Designing an antibody Fv against a Pseudomonadota thioesterase

The target is a thioesterase from Pseudomonadota, and the sequence shown may be one domain of it.

Target sequence: MAGLRIYETAILPEWIDYNGHLRDAYYTLIVSLASDALMDRLHLDAAYRKRTSCTLYTVEMHIHYLDEVKATDTALVGVRIVGADHKRIHAAFEILRAGHTGAAAVAEVMLLHVRQQGETAASVPFPPEVQAAIAQLEAETAGLSAAGPPSRRLELSSAPRSS

Starting antibody Fv, heavy chain (HC) and light chain (LC), each numbered sequentially from its first residue: VH: QVQLQQSGAELARPGASVKLSCKATGYTFTDSDIQWVKQRPGQGMEWIGAILIYFDITRYTQKFKGKATLTADKSSSTAFMQLRSLASEDSAVYYCARRNKETPYVVLEYWGQGTTLTVSS VL: QAVVTQESALTTSPGETVTLTCRSSTGIPIFKLVVNWVQEKPDHLFTGLIGGLSNRVPGVPARFSGSLIGDKAALTITGAQTEDEAIYFCALLFSSYWVFGGGTKLTVL

In silico complex, binder last:
Amino acid sequence: MAGLRIYETAILPEWIDYNGHLRDAYYTLIVSLASDALMDRLHLDAAYRKRTSCTLYTVEMHIHYLDEVKATDTALVGVRIVGADHKRIHAAFEILRAGHTGAAAVAEVMLLHVRQQGETAASVPFPPEVQAAIAQLEAETAGLSAAGPPSRRLELSSAPRSS
Amino acid sequence: QVQLQQSGAELARPGASVKLSCKATGYTFTDSDIQWVKQRPGQGMEWIGAILIYFDITRYTQKFKGKATLTADKSSSTAFMQLRSLASEDSAVYYCARRNKETPYVVLEYWGQGTTLTVSS
Amino acid sequence: QAVVTQESALTTSPGETVTLTCRSSTGIPIFKLVVNWVQEKPDHLFTGLIGGLSNRVPGVPARFSGSLIGDKAALTITGAQTEDEAIYFCALLFSSYWVFGGGTKLTVL
């Protein structure tokens, strides 16, 4: 993986299932927390949200579970910008376990810039400073191959998952 | 404020055992692990092991298996390290440390003041 | 067991930029490890400087930065000051255990 290390965490007790492994929902929580860290890196932080009433909505996520994560592990999250337009960011995340060579999970996320007004929200373009930050991060994470399988429609006729 | 208060200096004879303490304040004790580190002059820093308080899971380097035993008392928010069969090479300063919990990165931010152990015949 | 290697000593002058490095003996790329930099000053005063790979601990001067250079972790002091004379340890987290480097003694003359 060659991306920006954006987030890392110990595995919290409440995240562990009855088999002693990180529960599937908490892989997505880790991706969500990494998305918050990405927003801070892009100047889409709490001050920005308060000043502008703008934020990022996650509108789609695809995740592949590749390996187990245990209570003794430390999760590391890398991110790259796959692409962006005037109001959206396509980001790829990789969850690693410190000291392991393979990814434990990979995820792709589509993030939409919205302005919130009362009970409604509408998509709006990124301001120029944020567009520049996104472009810079995309350049810093460029040239990376995708980690893990591509997103596709689920079906039963496929070959067995790798373990 | 997060603080790790270690027990005072110890003087022991070869073959004895000693139990060092590390009292944690300023956070929920069970939410983090406690690391133990040995420092001897000219020997640098050696990681001894850790205790994951919530799970009561311990880890040790091979060198310290059988030498060190890590425990914790949740009611007093205190971690302990017992060193057995003391020898002169066990004379050192021993530190406890823990990771931060409030940031998107892992760092051994908080260190105890150290406990000096002297083993003399 | 993994070995973490640092320069034993470096000398710099006030205002100069100096870079300390840290490498692992294992085949695991350093960007797949947690990297910490810790400063030791006289009387066993330990101060965490950098967590993760590049995250400054709050209160650490901006002249300290962490990065990767090739297969090594790096601590760069841009515009060294006389109070930066200290021993700097690299600590790497492998799964559930930490390994410390031997420390780099930085002299500022």

Every structure and every change in binding described here was computed by a model; none of it was measured in an experiment.

The first mutant carried one mutation, LC S96->D, in CDR-L3. Predicted binding was essentially unchanged, so the starting design remained the best design so far. S96 sat against the target's T72, and D96 stayed against the same residue. Nearby, HC R99 gave up its packing on the target's A10 and formed a hydrogen bond to T74 instead. A small polar residue and a small acidic one probably both suit the polar surface around T72.

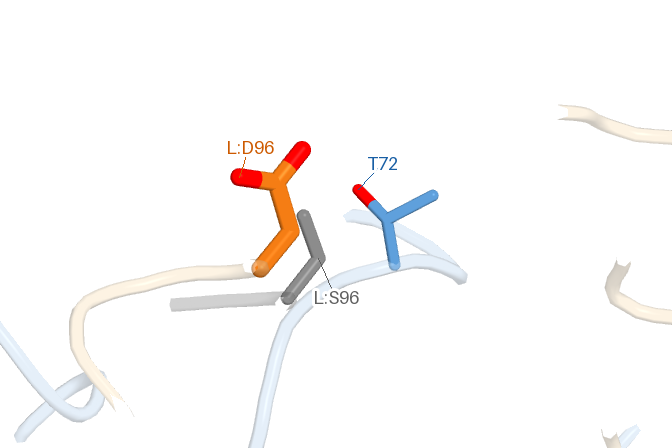
LC S96->D beside the target's T72, with the old side chain in gray, the new one in orange and the target residue in blue. These views use one predicted model apiece and draw its polar contacts as dashes; some don't hold up in repeat predictions, and the text doesn't count them.

Next came a double mutant, HC Y54->N/R99->G, pairing a CDR-H2 mutation with one in CDR-H3. Predicted binding was reduced, and the starting design was kept. Y54 had rested on the target's P13, and R99 on A10. The model did not place the mutant with confidence, so its new contacts cannot be read. Both mutations shorten a side chain that touched the target, which may explain the loss, but this pair cannot show which one mattered.

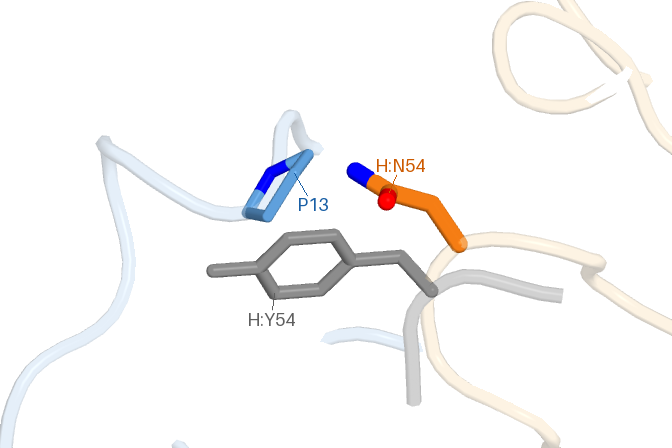
HC Y54->N, drawn with the target's P13.

The third mutant, LC I28->Y/V34->Y, put two tyrosines into CDR-L1. It was predicted to bind far more weakly and was dropped. I28 had packed against the target's G99, while V34 made only light contact with R5, E8, T74, L76 and A98. No reliable placement emerged for the mutant. V34 has target residues close by on several sides, so a bulky tyrosine there may be hard to fit, though I28->Y could be equally to blame.

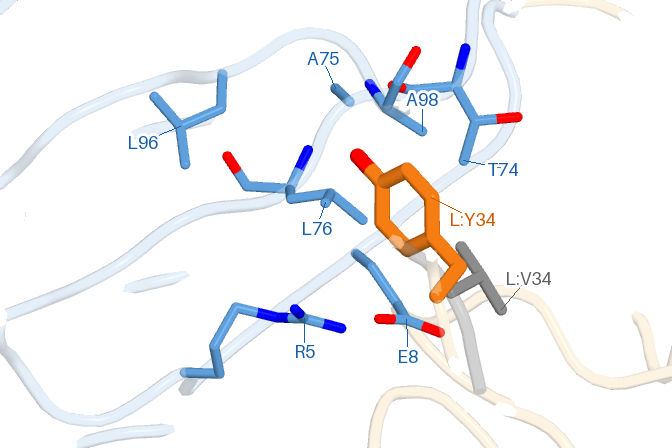
LC V34->Y, with the mutant laid onto the earlier design's pose, near the target's R5, E8, T74, A75, L76, L96 and A98.

The double mutant HC F55->M/I57->Q changed two CDR-H2 residues. Predicted binding was about the same, and the best design so far did not change. F55 had covered the target's P13, I16 and A71; M55 kept only A71. I57 had packed on T72, which Q57 merely grazed. Contacts were also lost in CDR-H3: R99 with A10, the backbone hydrogen bond between P104 and E8, and V106's packing on E8. The contacts do not explain why so many losses cost so little.

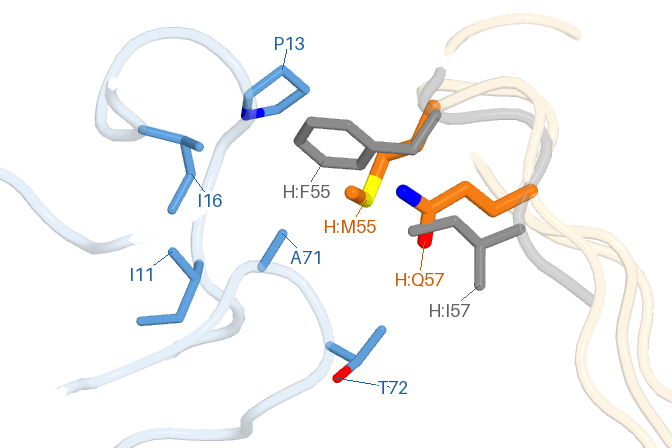
HC F55->M/I57->Q, with the target's I11, P13, I16, A71 and T72.

HC L52->P, also in CDR-H2, was tested alone. It was predicted to bind far more weakly, so the starting design stayed in place. L52 had packed on the target's T72, and the mutant had no trustworthy placement. Proline restricts the backbone and has a shorter side chain than leucine, so it may have disturbed the loop as well as the contact.

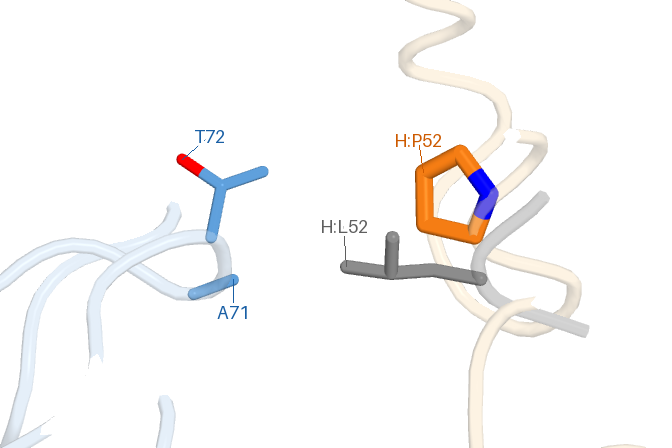
HC L52->P, near the target's A71 and T72.

The next mutant had HC I57->F as its only mutation. Predicted binding was reduced, and the mutation was not carried forward. I57 had packed on the target's T72; with phenylalanine there, the model could not settle the complex. The likeliest reason is size, since a flat aromatic ring needs more room than isoleucine.

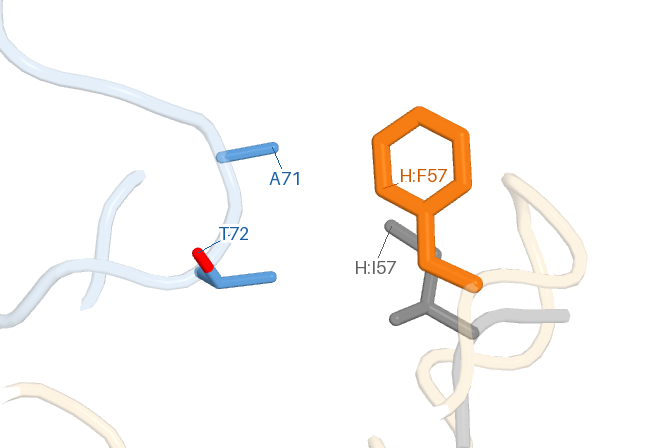
HC I57->F, with the target's A71 and T72.

LC F31->Y/S96->I then paired a CDR-L1 mutation with one in CDR-L3. The mutant was predicted to bind more weakly, and the starting design was retained. F31 had packed on the target's M1 while its backbone hydrogen-bonded to R5. In the mutant, Y31 only brushed P13, and I96 packed on E8 and T9 rather than T72. The whole binder had taken up a different pose, so the loss cannot be pinned on either mutation.

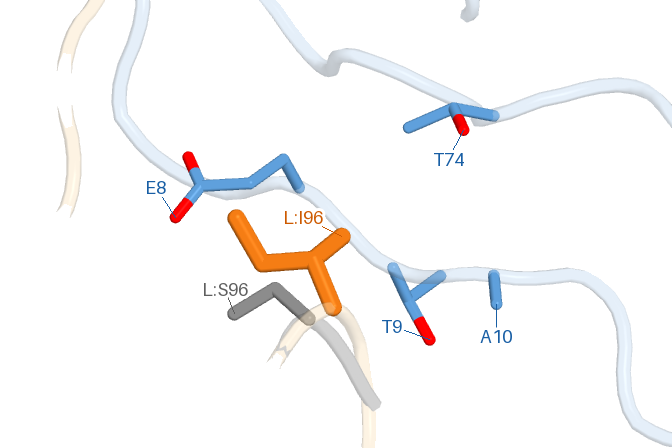
LC S96->I, with the old binder laid onto the new pose, near the target's E8, T9, A10 and T74.

HC I57->G returned to the CDR-H2 position facing T72. Predicted binding was reduced by a large margin, and the mutation was discarded. Glycine has no side chain to replace isoleucine's packing on the target's T72, and it makes a loop more flexible. Either could account for the result, although the mutant's uncertain placement leaves no contacts to confirm it.

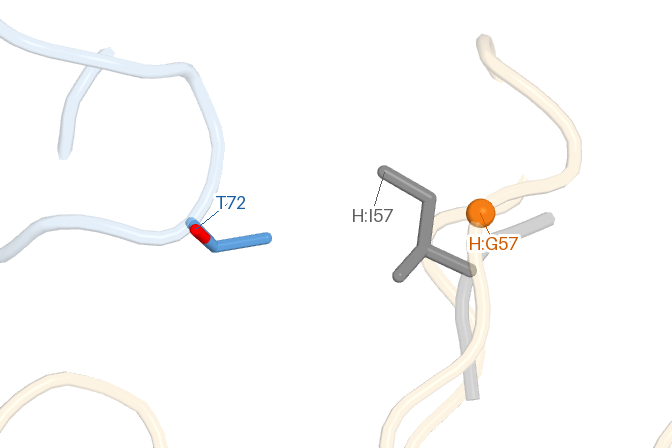
HC I57->G, next to the target's T72.

The double mutant HC F55->S/LC L33->I touched both chains. It was predicted to bind far more weakly, leaving the best design so far as it was. F55 had packed on the target's P13, I16 and A71, and L33 had made a hydrogen bond to R5 through its backbone. The model gave no dependable placement. Serine is too small and polar to replace phenylalanine's greasy surface, a plausible cause, but the share due to L33->I is unknown.

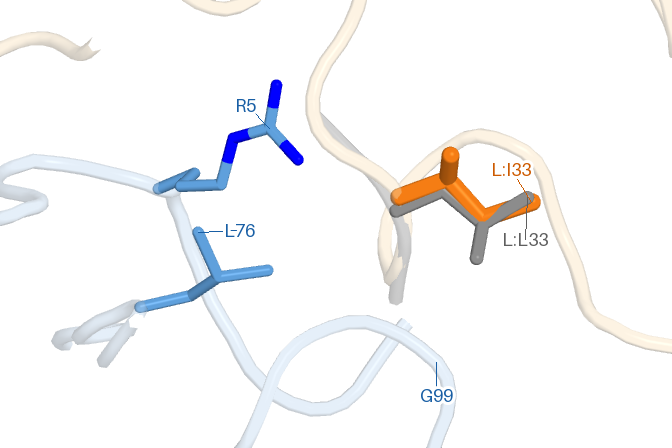
LC L33->I, with the target's R5, L76 and G99.

LC V34->Q/S95->T combined CDR-L1 and CDR-L3 mutations. Predicted binding fell sharply, and neither mutation was kept. V34 had lightly touched the target's R5, E8, T74, L76 and A98, while S95 had shared a backbone-to-backbone hydrogen bond with A98. Again the mutant's placement was unreliable. Both replacements are larger than the originals, so crowding is possible, but the two effects cannot be separated.

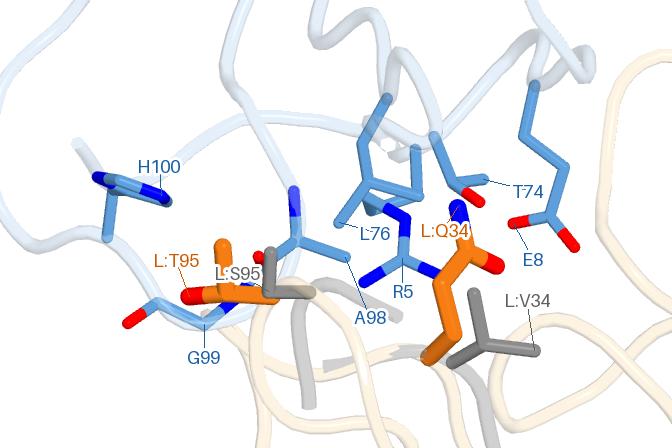
LC S95->T/V34->Q, with the mutant laid onto the earlier design's pose, near the target's R5, E8, T74, L76, A98, G99 and H100.

The mutant LC F31->Y/L53->I changed CDR-L1 and CDR-L2. Predicted binding was improved, and it became the best design so far. Y31 packed on the target's A2 instead of M1 and kept its backbone hydrogen bond to R5. I53 packed on R5, which L53 had hardly reached. HC R99 exchanged its packing on A10 for a hydrogen bond to T74, and HC Y105 lost its contact with E8. The firmer contact with R5 may have helped, but the two mutations were not tested apart.

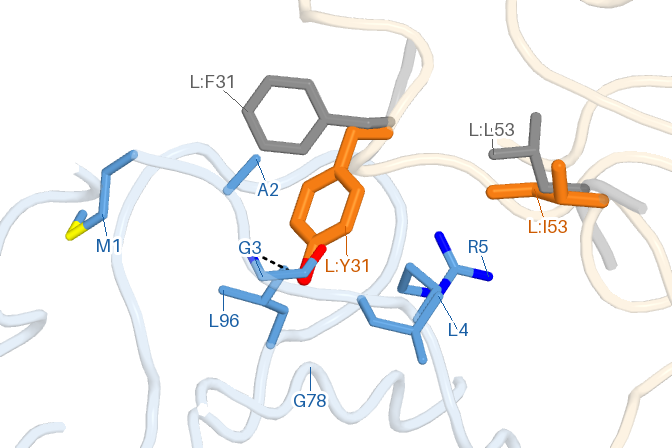
LC F31->Y/L53->I, with the target's M1, A2, G3, L4, R5, G78 and L96.

HC Y54->N was now tried alone, on the new best design. Predicted binding was essentially unchanged, so the mutation was not carried forward. N54 still packed on the target's P13, as Y54 had, and HC R59 gained a contact with T72. Asparagine seems able to stand in for tyrosine here, which hints that R99->G did more of the harm in the earlier pair, though that pair was built on a different background.

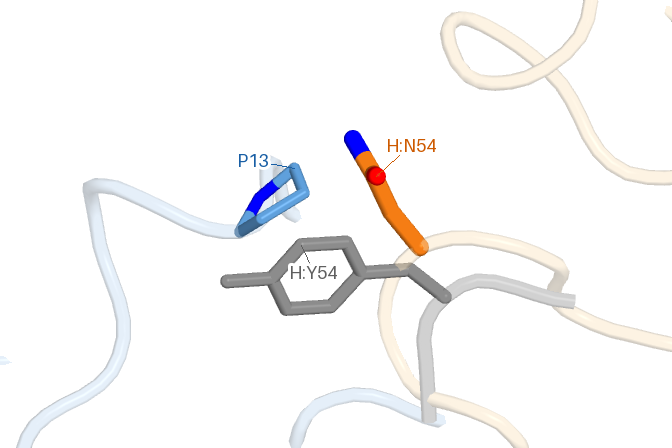
HC Y54->N, tested alone, with the target's P13.

HC P104->Y/LC S95->D joined a CDR-H3 mutation to one in CDR-L3. The mutant was predicted to bind more tightly and became the best design so far. P104 had packed on the target's Y7; Y104 packed on Y7, D36, A37 and D40, added a hydrogen bond to D40, and kept the backbone hydrogen bond with E8. D95 kept its backbone bond with A98 and packed on H100, but it lay close to D73, which has the same negative charge. Tyrosine's larger, partly polar ring is the likelier source of the gain, though no mutant isolated it.

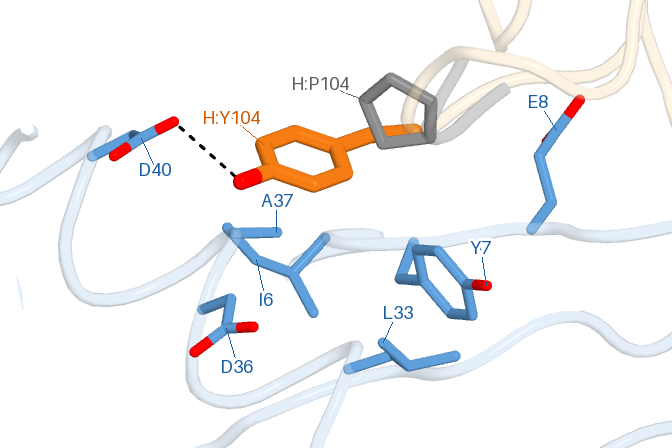
HC P104->Y, surrounded by the target's I6, Y7, E8, L33, D36, A37 and D40.

LC K32->N was a single mutation in CDR-L1. Predicted binding was improved, and the mutant became the best design so far. K32 had packed on the target's T101 and hydrogen-bonded to its backbone. N32's side chain hydrogen-bonded to the backbone of H100 instead, and the backbone bond with G99 remained. Neighboring Y31 gained packing on G3 and R5 and a hydrogen bond to the backbone of G3. A shorter, uncharged polar side chain appears to suit this spot better than lysine.

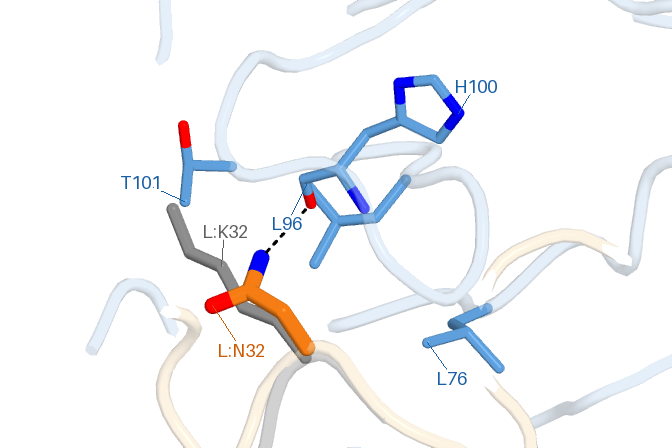
LC K32->N, near the target's L76, L96, H100 and T101.

HC T30->I was a lone mutation in CDR-H1. Predicted binding was unchanged, and the best design so far stood. Neither T30 nor I30 held a steady contact with the target, which fits the flat result. LC S96 lost its packing on T72, with no visible penalty.

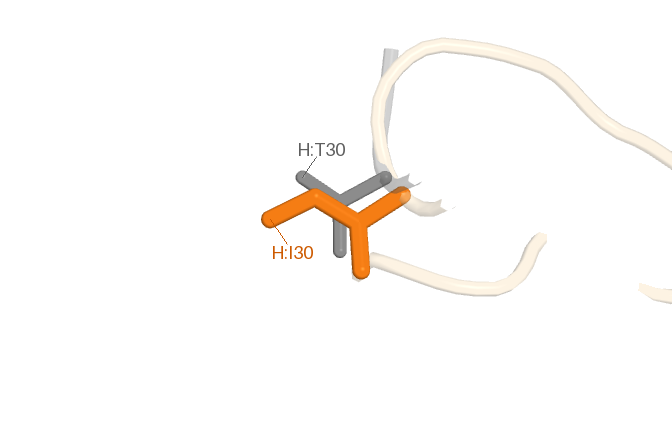
HC T30->I, with no target residue close enough to be drawn.

HC Y104->S/LC Y31->M altered two residues that had arrived in earlier mutants. It was predicted to bind more weakly and was set aside. Y104 had packed on the target's Y7, D36, A37 and D40, with side-chain hydrogen bonds to D40 and to the backbone of D36; S104 scarcely touched Y7 and E8. M31 kept the backbone hydrogen bond to R5 but moved its packing to M1, losing the side-chain bond to G3. HC T103 and L52 picked up new contacts, while I57 lost T72. Both mutations removed an aromatic ring that could also hydrogen-bond, a likely reason for the loss.

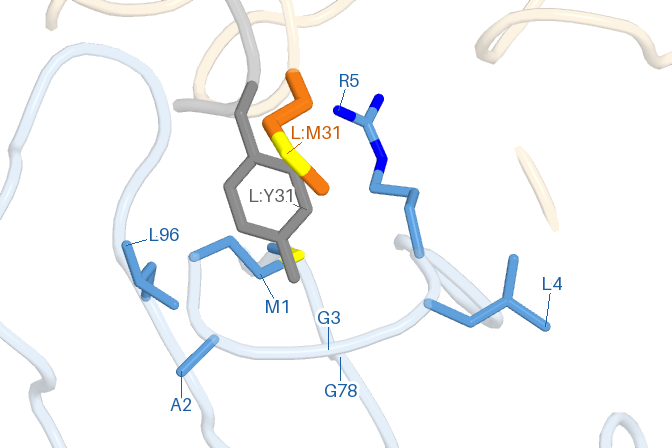
LC Y31->M, with the target's M1, A2, G3, L4, R5, G78 and L96.

HC F55->L/LC S96->E was the last mutant. Predicted binding was about the same, so the best design did not change. L55 still packed on the target's P13 and A71 but no longer on I16. E96 stayed against T72 and added a hydrogen bond to it. HC I57 and R99 lost their packing on T72 and A10. Leucine probably keeps enough greasy surface to stand in for phenylalanine.

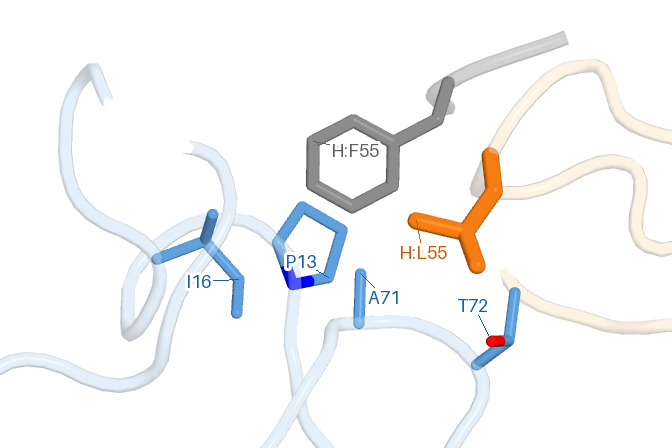
HC F55->L, with the target's P13, I16, A71 and T72.

The best design overall is therefore the mutant completed by LC K32->N. It carries HC P104->Y and LC F31->Y, K32->N, L53->I and S95->D, and it is predicted to bind far more tightly than the starting design.

Final design, HC and LC: VH: QVQLQQSGAELARPGASVKLSCKATGYTFTDSDIQWVKQRPGQGMEWIGAILIYFDITRYTQKFKGKATLTADKSSSTAFMQLRSLASEDSAVYYCARRNKETYYVVLEYWGQGTTLTVSS VL: QAVVTQESALTTSPGETVTLTCRSSTGIPIYNLVVNWVQEKPDHLFTGLIGGISNRVPGVPARFSGSLIGDKAALTITGAQTEDEAIYFCALLFDSYWVFGGGTKLTVL

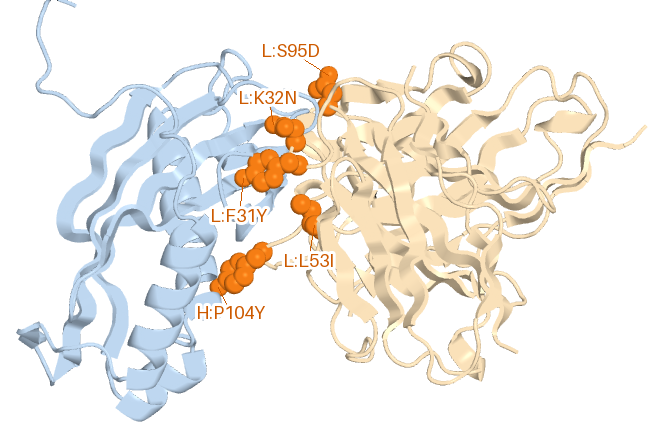
The whole final complex, with the target in pale blue, the binder in pale orange and the side chains that differ from the start shown as orange spheres.

For this target, the predictions favor a CDR-H2 that keeps a mid-sized greasy surface over P13, A71 and T72. At HC 55, phenylalanine, leucine and methionine all looked workable, while serine appeared only in a much weaker pair. At HC 57, isoleucine is the safe choice: phenylalanine and glycine both lost ground, and glutamine was tolerated only alongside F55->M. L52 should not become proline. Position 54 is more forgiving, since asparagine matched tyrosine when tested alone.

In CDR-H3, they favor a tyrosine at HC 104, where it can reach Y7, D36, A37 and D40. It came in with another mutation and was removed with another, so its own share is likely but unproven.

On the light chain, asparagine at 32 has the clearest support, having improved on lysine by itself. Tyrosine at 31 and isoleucine at 53 are favored as a pair beside G3 and R5. Position 34 is best left as valine, because tyrosine and glutamine both appeared in much weaker pairs. At 95, aspartate is acceptable despite lying near D73, while threonine came with a large loss in a pair. At 96, serine, aspartate and glutamate all seem to suit T72; isoleucine is doubtful, having appeared only in a weaker mutant with a shifted pose.

Above all, the predictions warn against bulk where the target is close on several sides, and against losing the side chains that cover P13, A71 and T72.